Biochemist: A phenylalanine sits on a helix of our target, the PTS EIIA type-2 domain of the Bacillus subtilis transcriptional regulator ManR.

The target sequence is: NNTTPFLVFLQQEAEHRYKLIEQLATALFEKGYVDKDYAVHAVMREKMSATNIGSGIAIPHANAKFIKQSAIAIATLKEPLEWGNEKVSLVFMLAVKHEDQTMTKQLFSELSYLSEQPAFVQKLTKETNVMTFLSHLDY

The starting nanobody is: EVQLVESGGGLVQPGGSLRLSCAASGFDFGGYWMSWVRQAPGKGLEWVADINYDGSRKYYVDSVKGRFTISRDNAKKSLYLQMNSLRAEDTAVYYCARGHHLFSDLGVFDHRGQGTLVTVSS

Folding the sequences together gives this model.
Amino acid sequence: NNTTPFLVFLQQEAEHRYKLIEQLATALFEKGYVDKDYAVHAVMREKMSATNIGSGIAIPHANAKFIKQSAIAIATLKEPLEWGNEKVSLVFMLAVKHEDQTMTKQLFSELSYLSEQPAFVQKLTKETNVMTFLSHLDY
Amino acid sequence: EVQLVESGGGLVQPGGSLRLSCAASGFDFGGYWMSWVRQAPGKGLEWVADINYDGSRKYYVDSVKGRFTISRDNAKKSLYLQMNSLRAEDTAVYYCARGHHLFSDLGVFDHRGQGTLVTVSS
Repeated sequence: NNTTPFLVFLQQEAEHRYKLIEQLATALFEKGYVDKDYAVHAVMREKMSATNIGSGIAIPHANAKFIKQSAIAIATLKEPLEWGNEKVSLVFMLAVKHEDQTMTKQLFSELSYLSEQPAFVQKLTKETNVMTFLSHLDY
Repeated sequence: EVQLVESGGGLVQPGGSLRLSCAASGFDFGGYWMSWVRQAPGKGLEWVADINYDGSRKYYVDSVKGRFTISRDNAKKSLYLQMNSLRAEDTAVYYCARGHHLFSDLGVFDHRGQGTLVTVSS
């Protein structure tokens, strides 16, 4: 039973998507899951091509070489942020090593499902209780 | 319809080499990241290697680094895996897999072929 750690930050505020990416990456770094350069490389990756996937969801990430242990940081936003060609309220920072993607297959299936469910995502982003929020994710 | 057909598997002794091929059809091959994944007898799928659209970025599971090389030829719509210095623990069915359109640079796939058996045994 390989369980990927989750950090959950509901109802966050950020000036823009790059600041939120830095905040989430810093949280992962402080827990020892990524190295100190992960944040800057996640911002660089976002600048190359926006990571929004539909329904107000984004999946910022960086090259796996900066990951020490696979982990996911989830944020919802009080106010949606500009993210490529849409506004985003639900963010999954995916610090997942390539060798761990088969063990996290359920999460990627859930993200693909959610990317087509804008009303459900909008409901999730208003949740203020972490356990209730997590109970809505099928991973 | 998406088709991925692997070939090149077989029986080889430890220390030997094999080259696997995957012929792709039914989709825009050059527009997708591609992967090799494998399944040892009685085990789950294990990711082995990824390659991006033009081959400029390649990733490998630690257990095969320095021994396996992934490559692609977009003109031939083909994916390859050169496997050197093979070990008994490399015994598995090897599958060619197409990267997921939403998660392509994360090593997630949405289609795989029927597989080709590689047996490493003395």

Structural biologist: That is the target's Phe108. Numbering runs sequentially along each chain, with no antibody scheme. Every structure, gain and loss here is computed rather than measured. The starting nanobody has no reliable placement on the target.

Biochemist: With Y59L in CDR2 and F103L, D105E and V108S in CDR3, does it hold on as well as before?

Structural biologist: No, the prediction is that it probably holds on less well. Neither design docks convincingly, so no contacts explain why. The start remains our reference, the best design so far.

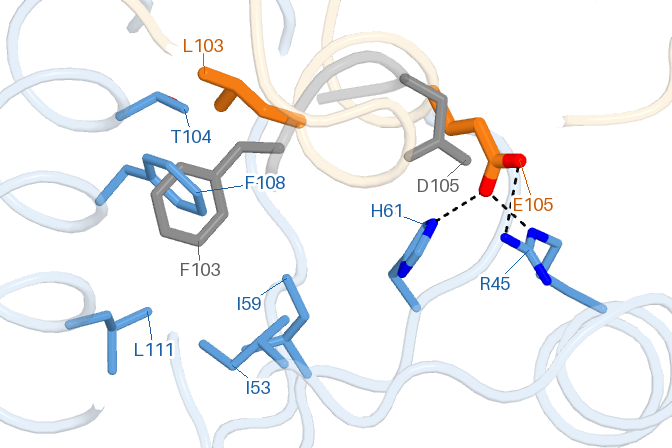
F103L and D105E near target Arg45, Ile59 and Phe108, with old side chains gray, new ones orange and target residues blue. Here and below, any dashes link polar atoms that lie close in one sampled model; the text follows the consensus of the predictions, so the two can differ.

Biochemist: Would H101R, in CDR3, bind more weakly than the reference, or more strongly?

Structural biologist: More weakly, most likely, as modelled. Arginine is longer and more consistently charged, but with the placement unresolved, I can't assign it a partner.

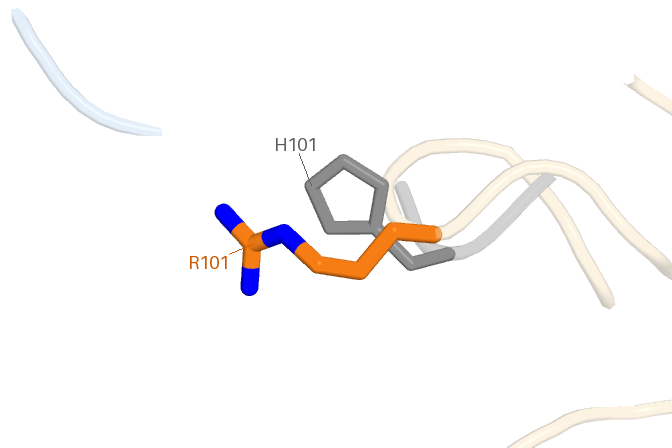
H101R, with no target residue near enough to draw.

Biochemist: Which better describes L106P, in the same loop: a stronger binder or a weaker one?

Structural biologist: Probably a weaker one, by prediction. Proline restricts the backbone, yet no definite binding mode emerges, and the leucine stays.

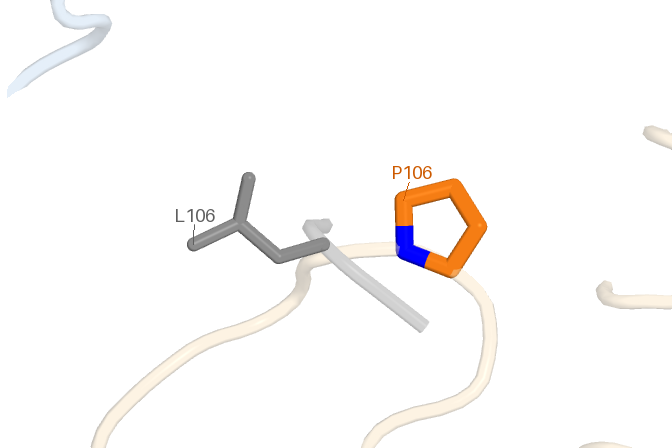
L106P, with the old binder overlaid on the new pose and no target residue within drawing range.

Biochemist: Would D50G in CDR2, with L102I, F103Y and L106Q in CDR3, outcompete the reference?

Structural biologist: No, the predictions suggest it would probably lose. It sheds a charge and makes CDR3 more polar, but its position is too uncertain to interpret.

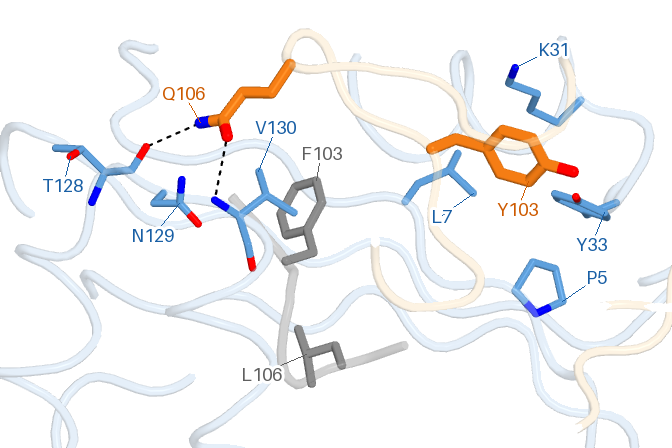
F103Y and L106Q near target Leu7, Tyr33 and Val130, with the old binder overlaid on the new pose.

Biochemist: Would ordering D28T, Y53Q, F103W and D105E together give me a better binder?

Structural biologist: Yes, a better predicted binder, and our new reference. A defined interface now appears. In CDR3, Trp103 rests against the target's Ile59 and Phe108, while Glu105 forms a salt bridge with target Arg45 and a hydrogen bond to His61. That puts a broad ring on hydrophobic surface and an acid beside a positive charge.

In CDR2, Gln53 hydrogen-bonds to target Glu116, whereas Thr28 in CDR1 finds no lasting partner. All four edits carry forward, and none can take sole credit.

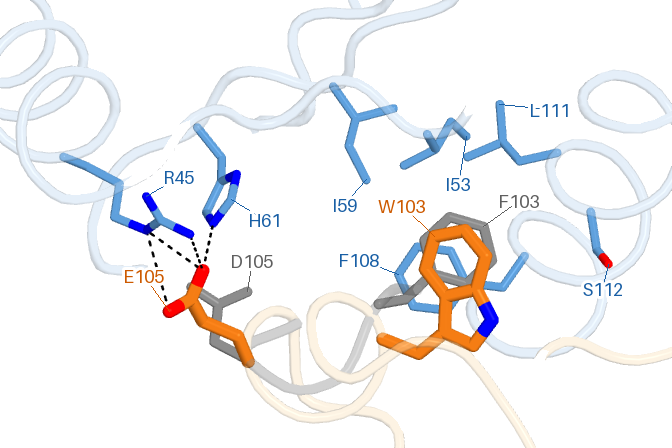
F103W and D105E among target Arg45, Ile59, His61 and Phe108.

Biochemist: With Q53Y, R57Q, L102V and E105Q, does it still hold on as well?

Structural biologist: No, it is predicted to hold on far less well, and the defined placement disappears. In the reference, binder Arg57 lies against target Gly54, and binder Leu102 against target Thr51 and Ile59. This variant changes both, replaces the glutamine bonded to target Glu116, and neutralizes the acid facing target Arg45. Losing that salt bridge is a plausible cause, but it isn't isolated.

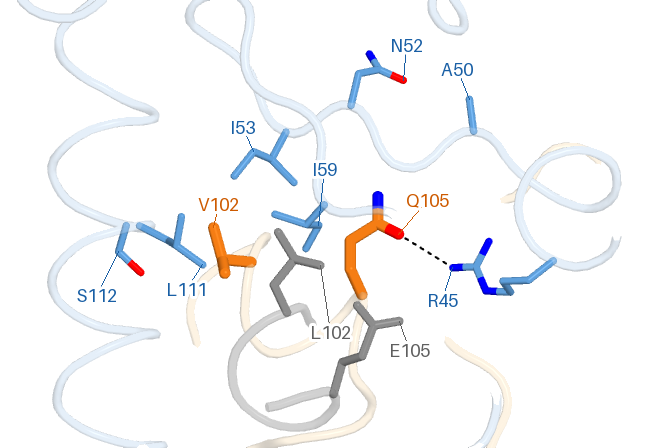
L102V and E105Q near target Arg45, Ile53 and Ile59, with the old binder overlaid on the new pose.

Biochemist: Would L102A with S104A bind more weakly or more strongly?

Structural biologist: Far more strongly, by prediction, so this becomes the reference. In CDR3, Ala102 keeps the leucine's contact with target Ile59 but gives up Thr51. Binder position 104 has no consistent partner before or after.

The nanobody also shifts. Its Tyr32 now meets and hydrogen-bonds to target Glu116, while its Gln53 leaves that residue to bond with the backbone of target Ile53. Binder Arg57 and Leu106 come off target Gly54 and Phe108, respectively. Smaller side chains may let the loop seat better, though I can't separate the two edits.

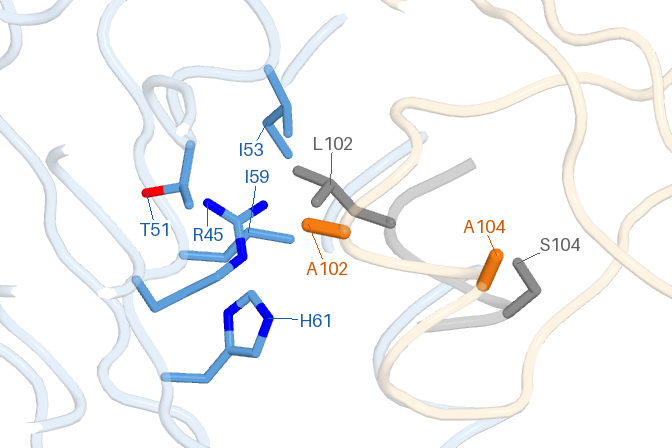
L102A and S104A near target Thr51, Ile53 and Ile59.

Biochemist: Is the E105D variant better described as stronger or weaker?

Structural biologist: Far weaker, as computed. The reference's Glu105 reaches target Arg45 and His61, whereas with aspartate the nanobody has no dependable placement. The charge is unchanged and the side chain is one carbon shorter, so I infer that reach matters. Glutamate stays.

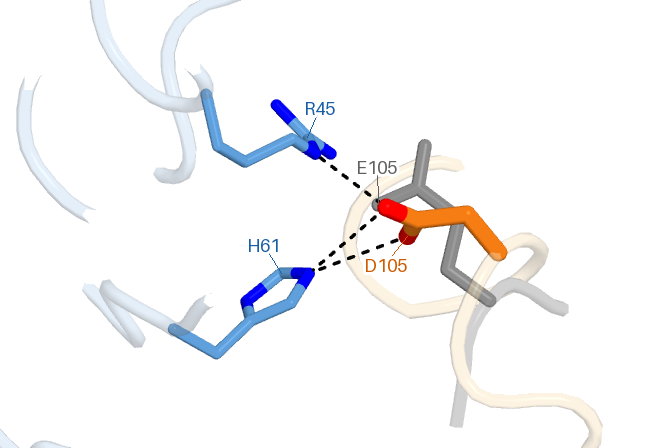
E105D beside target Arg45 and His61.

Biochemist: Would Q53K together with E105D outcompete the reference?

Structural biologist: No, it is expected to lose by a wide margin, again without a settled binding mode. Lysine replaces the glutamine bonded to the target's Ile53 backbone, and the acid facing target Arg45 is shortened. E105D alone already does great harm, so we learn only that lysine doesn't rescue it.

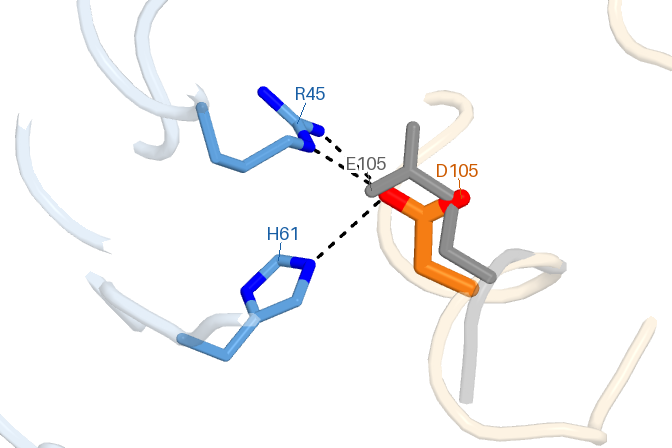
E105D in the double variant, beside target Arg45 and His61.

Biochemist: Would ordering Y32G give me a better binder than I have now?

Structural biologist: Yes, slightly better in the prediction, and it becomes the reference. This CDR1 tyrosine touches target Ser112 and Glu116 and hydrogen-bonds to the latter, while glycine makes no persistent contact. The contacts don't explain the gain, but they suggest the tyrosine is dispensable.

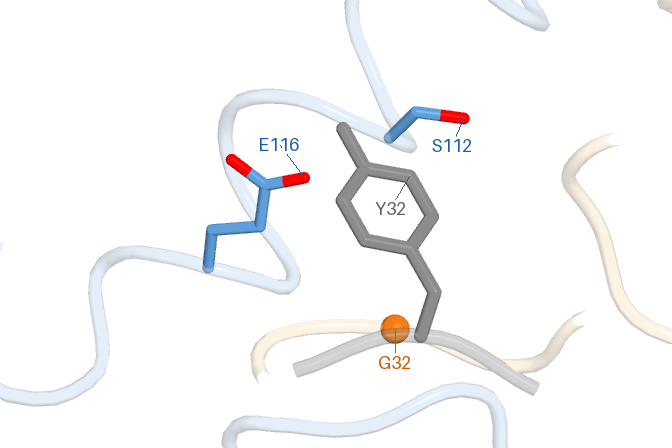
Y32G beside target Ser112 and Glu116.

Biochemist: Does the W103F variant keep its hold on the target?

Structural biologist: No, its modelled hold is far weaker. Binder Trp103 spans the target's Ile59, Leu94, Leu107, Phe108 and Leu111. Phenylalanine picks up target Ile53 but no longer reaches Leu94 or Leu107. Elsewhere, binder Gln53 loses its hydrogen bond, and the backbone of binder Leu106 gains one to target Gln101. The smaller ring probably underfills this hydrophobic patch, so tryptophan stays.

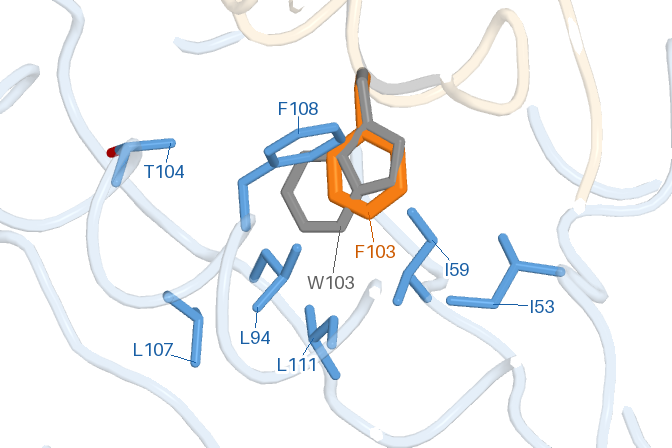
W103F among target Ile59, Leu94, Leu107, Phe108 and Leu111.

Biochemist: Would V108M, in the binder's CDR3, bind more weakly or more strongly?

Structural biologist: More weakly, according to the prediction. Valine touches target Thr104 and Phe108. Methionine adds target Lys105, but binder Gln53 loses its bond to the target's Ile53 backbone. That loss, or the cost of ordering a flexible side chain, may outweigh the extra contact.

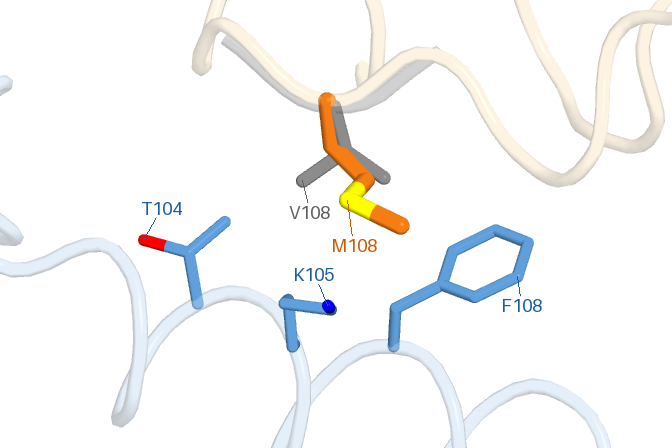
V108M beside target Thr104, Lys105 and Phe108.

Biochemist: And which describes V108F: stronger than the reference, or weaker?

Structural biologist: Slightly stronger, as predicted, and the edit is kept. Like methionine, phenylalanine adds target Lys105 to valine's partners, so that contact alone can't explain it. Here, though, binder Trp103 also reaches target Thr104, and the backbones of binder Glu105 and Gly107 hydrogen-bond to target His98 and Gln101, respectively. A rigid ring may settle the loop in a way methionine doesn't.

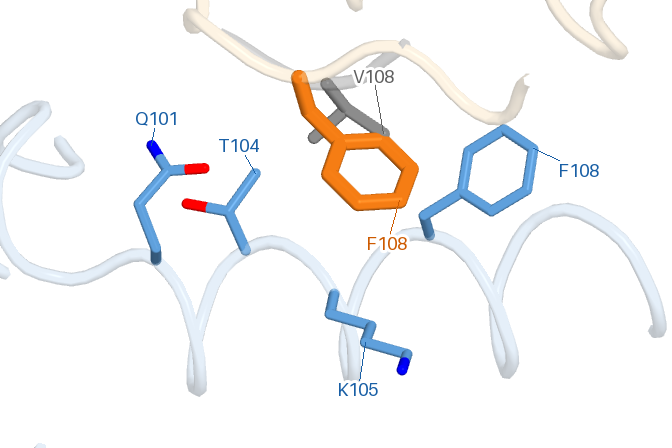
V108F beside target Gln101, Thr104, Lys105 and Phe108.

Biochemist: Would H100N with A102E outcompete that reference?

Structural biologist: No, it is predicted to lose heavily. In CDR3, His100 hydrogen-bonds to the target's Ala50 backbone and leans on its Ile53, whereas asparagine only grazes target Asn52 and Ile53. Binder Glu102 keeps alanine's contact with target Ile59, adds Thr51 and His61, and forms a salt bridge with Arg45. Binder Arg57 also gains a hydrogen bond to target Asn85.

However, binder Glu105, Tyr59 and Trp103 lose their packing against target Arg45, Ser49 and Thr104, respectively. The second acid may crowd the first, or the missing histidine may matter more.

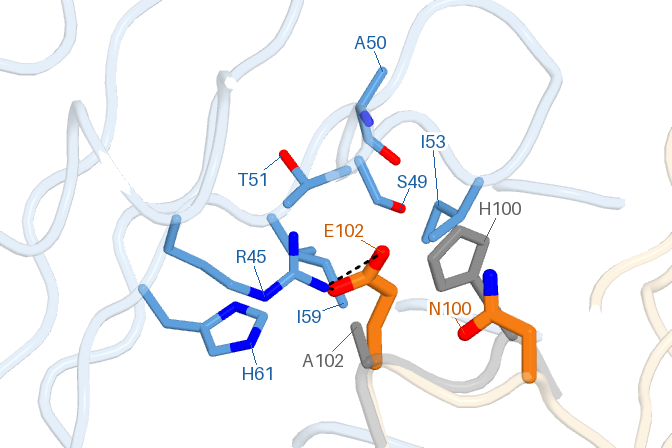
H100N and A102E among target Arg45, Ala50, Ile53, Ile59 and His61.

Biochemist: Which design comes out best overall?

Structural biologist: The one carrying D28T, Y32G, Y53Q, L102A, F103W, S104A, D105E and V108F. It is predicted to bind far better than the start, with a confidently modelled interface.

Its sequence is: EVQLVESGGGLVQPGGSLRLSCAASGFTFGGGWMSWVRQAPGKGLEWVADINQDGSRKYYVDSVKGRFTISRDNAKKSLYLQMNSLRAEDTAVYYCARGHHAWAELGFFDHRGQGTLVTVSS

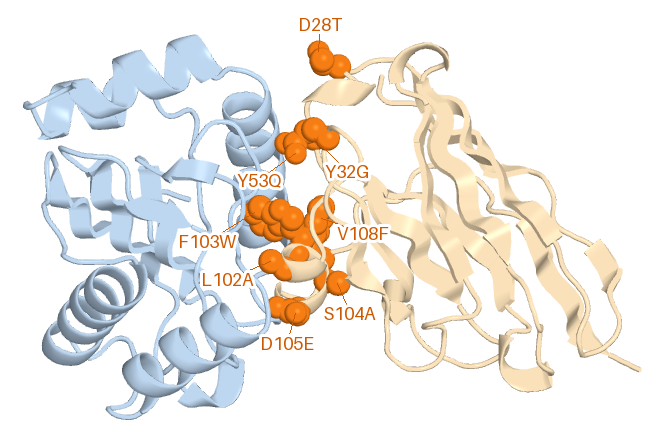
The whole final complex, with the target pale blue, the binder pale orange and side chains that differ from the start as orange spheres.

Biochemist: So what does this target want from a binder?

Structural biologist: The predictions favor an interface carried by CDR3. The clearest preferences are tryptophan at binder position 103, covering the hydrophobic patch around target Phe108, and glutamate at 105, reaching target Arg45 and His61. They also favor alanines at binder positions 102 and 104, as a pair, and more mildly phenylalanine at 108 and glycine at 32. Binder His100 and Gln53 bond to the target's backbone and look worth keeping, though neither is tested alone.

They argue against a smaller ring at binder position 103, a shorter acid at 105, methionine at 108, and asparagine at 100 combined with glutamate at 102. An added contact, even a salt bridge, may not pay if existing ones are lost.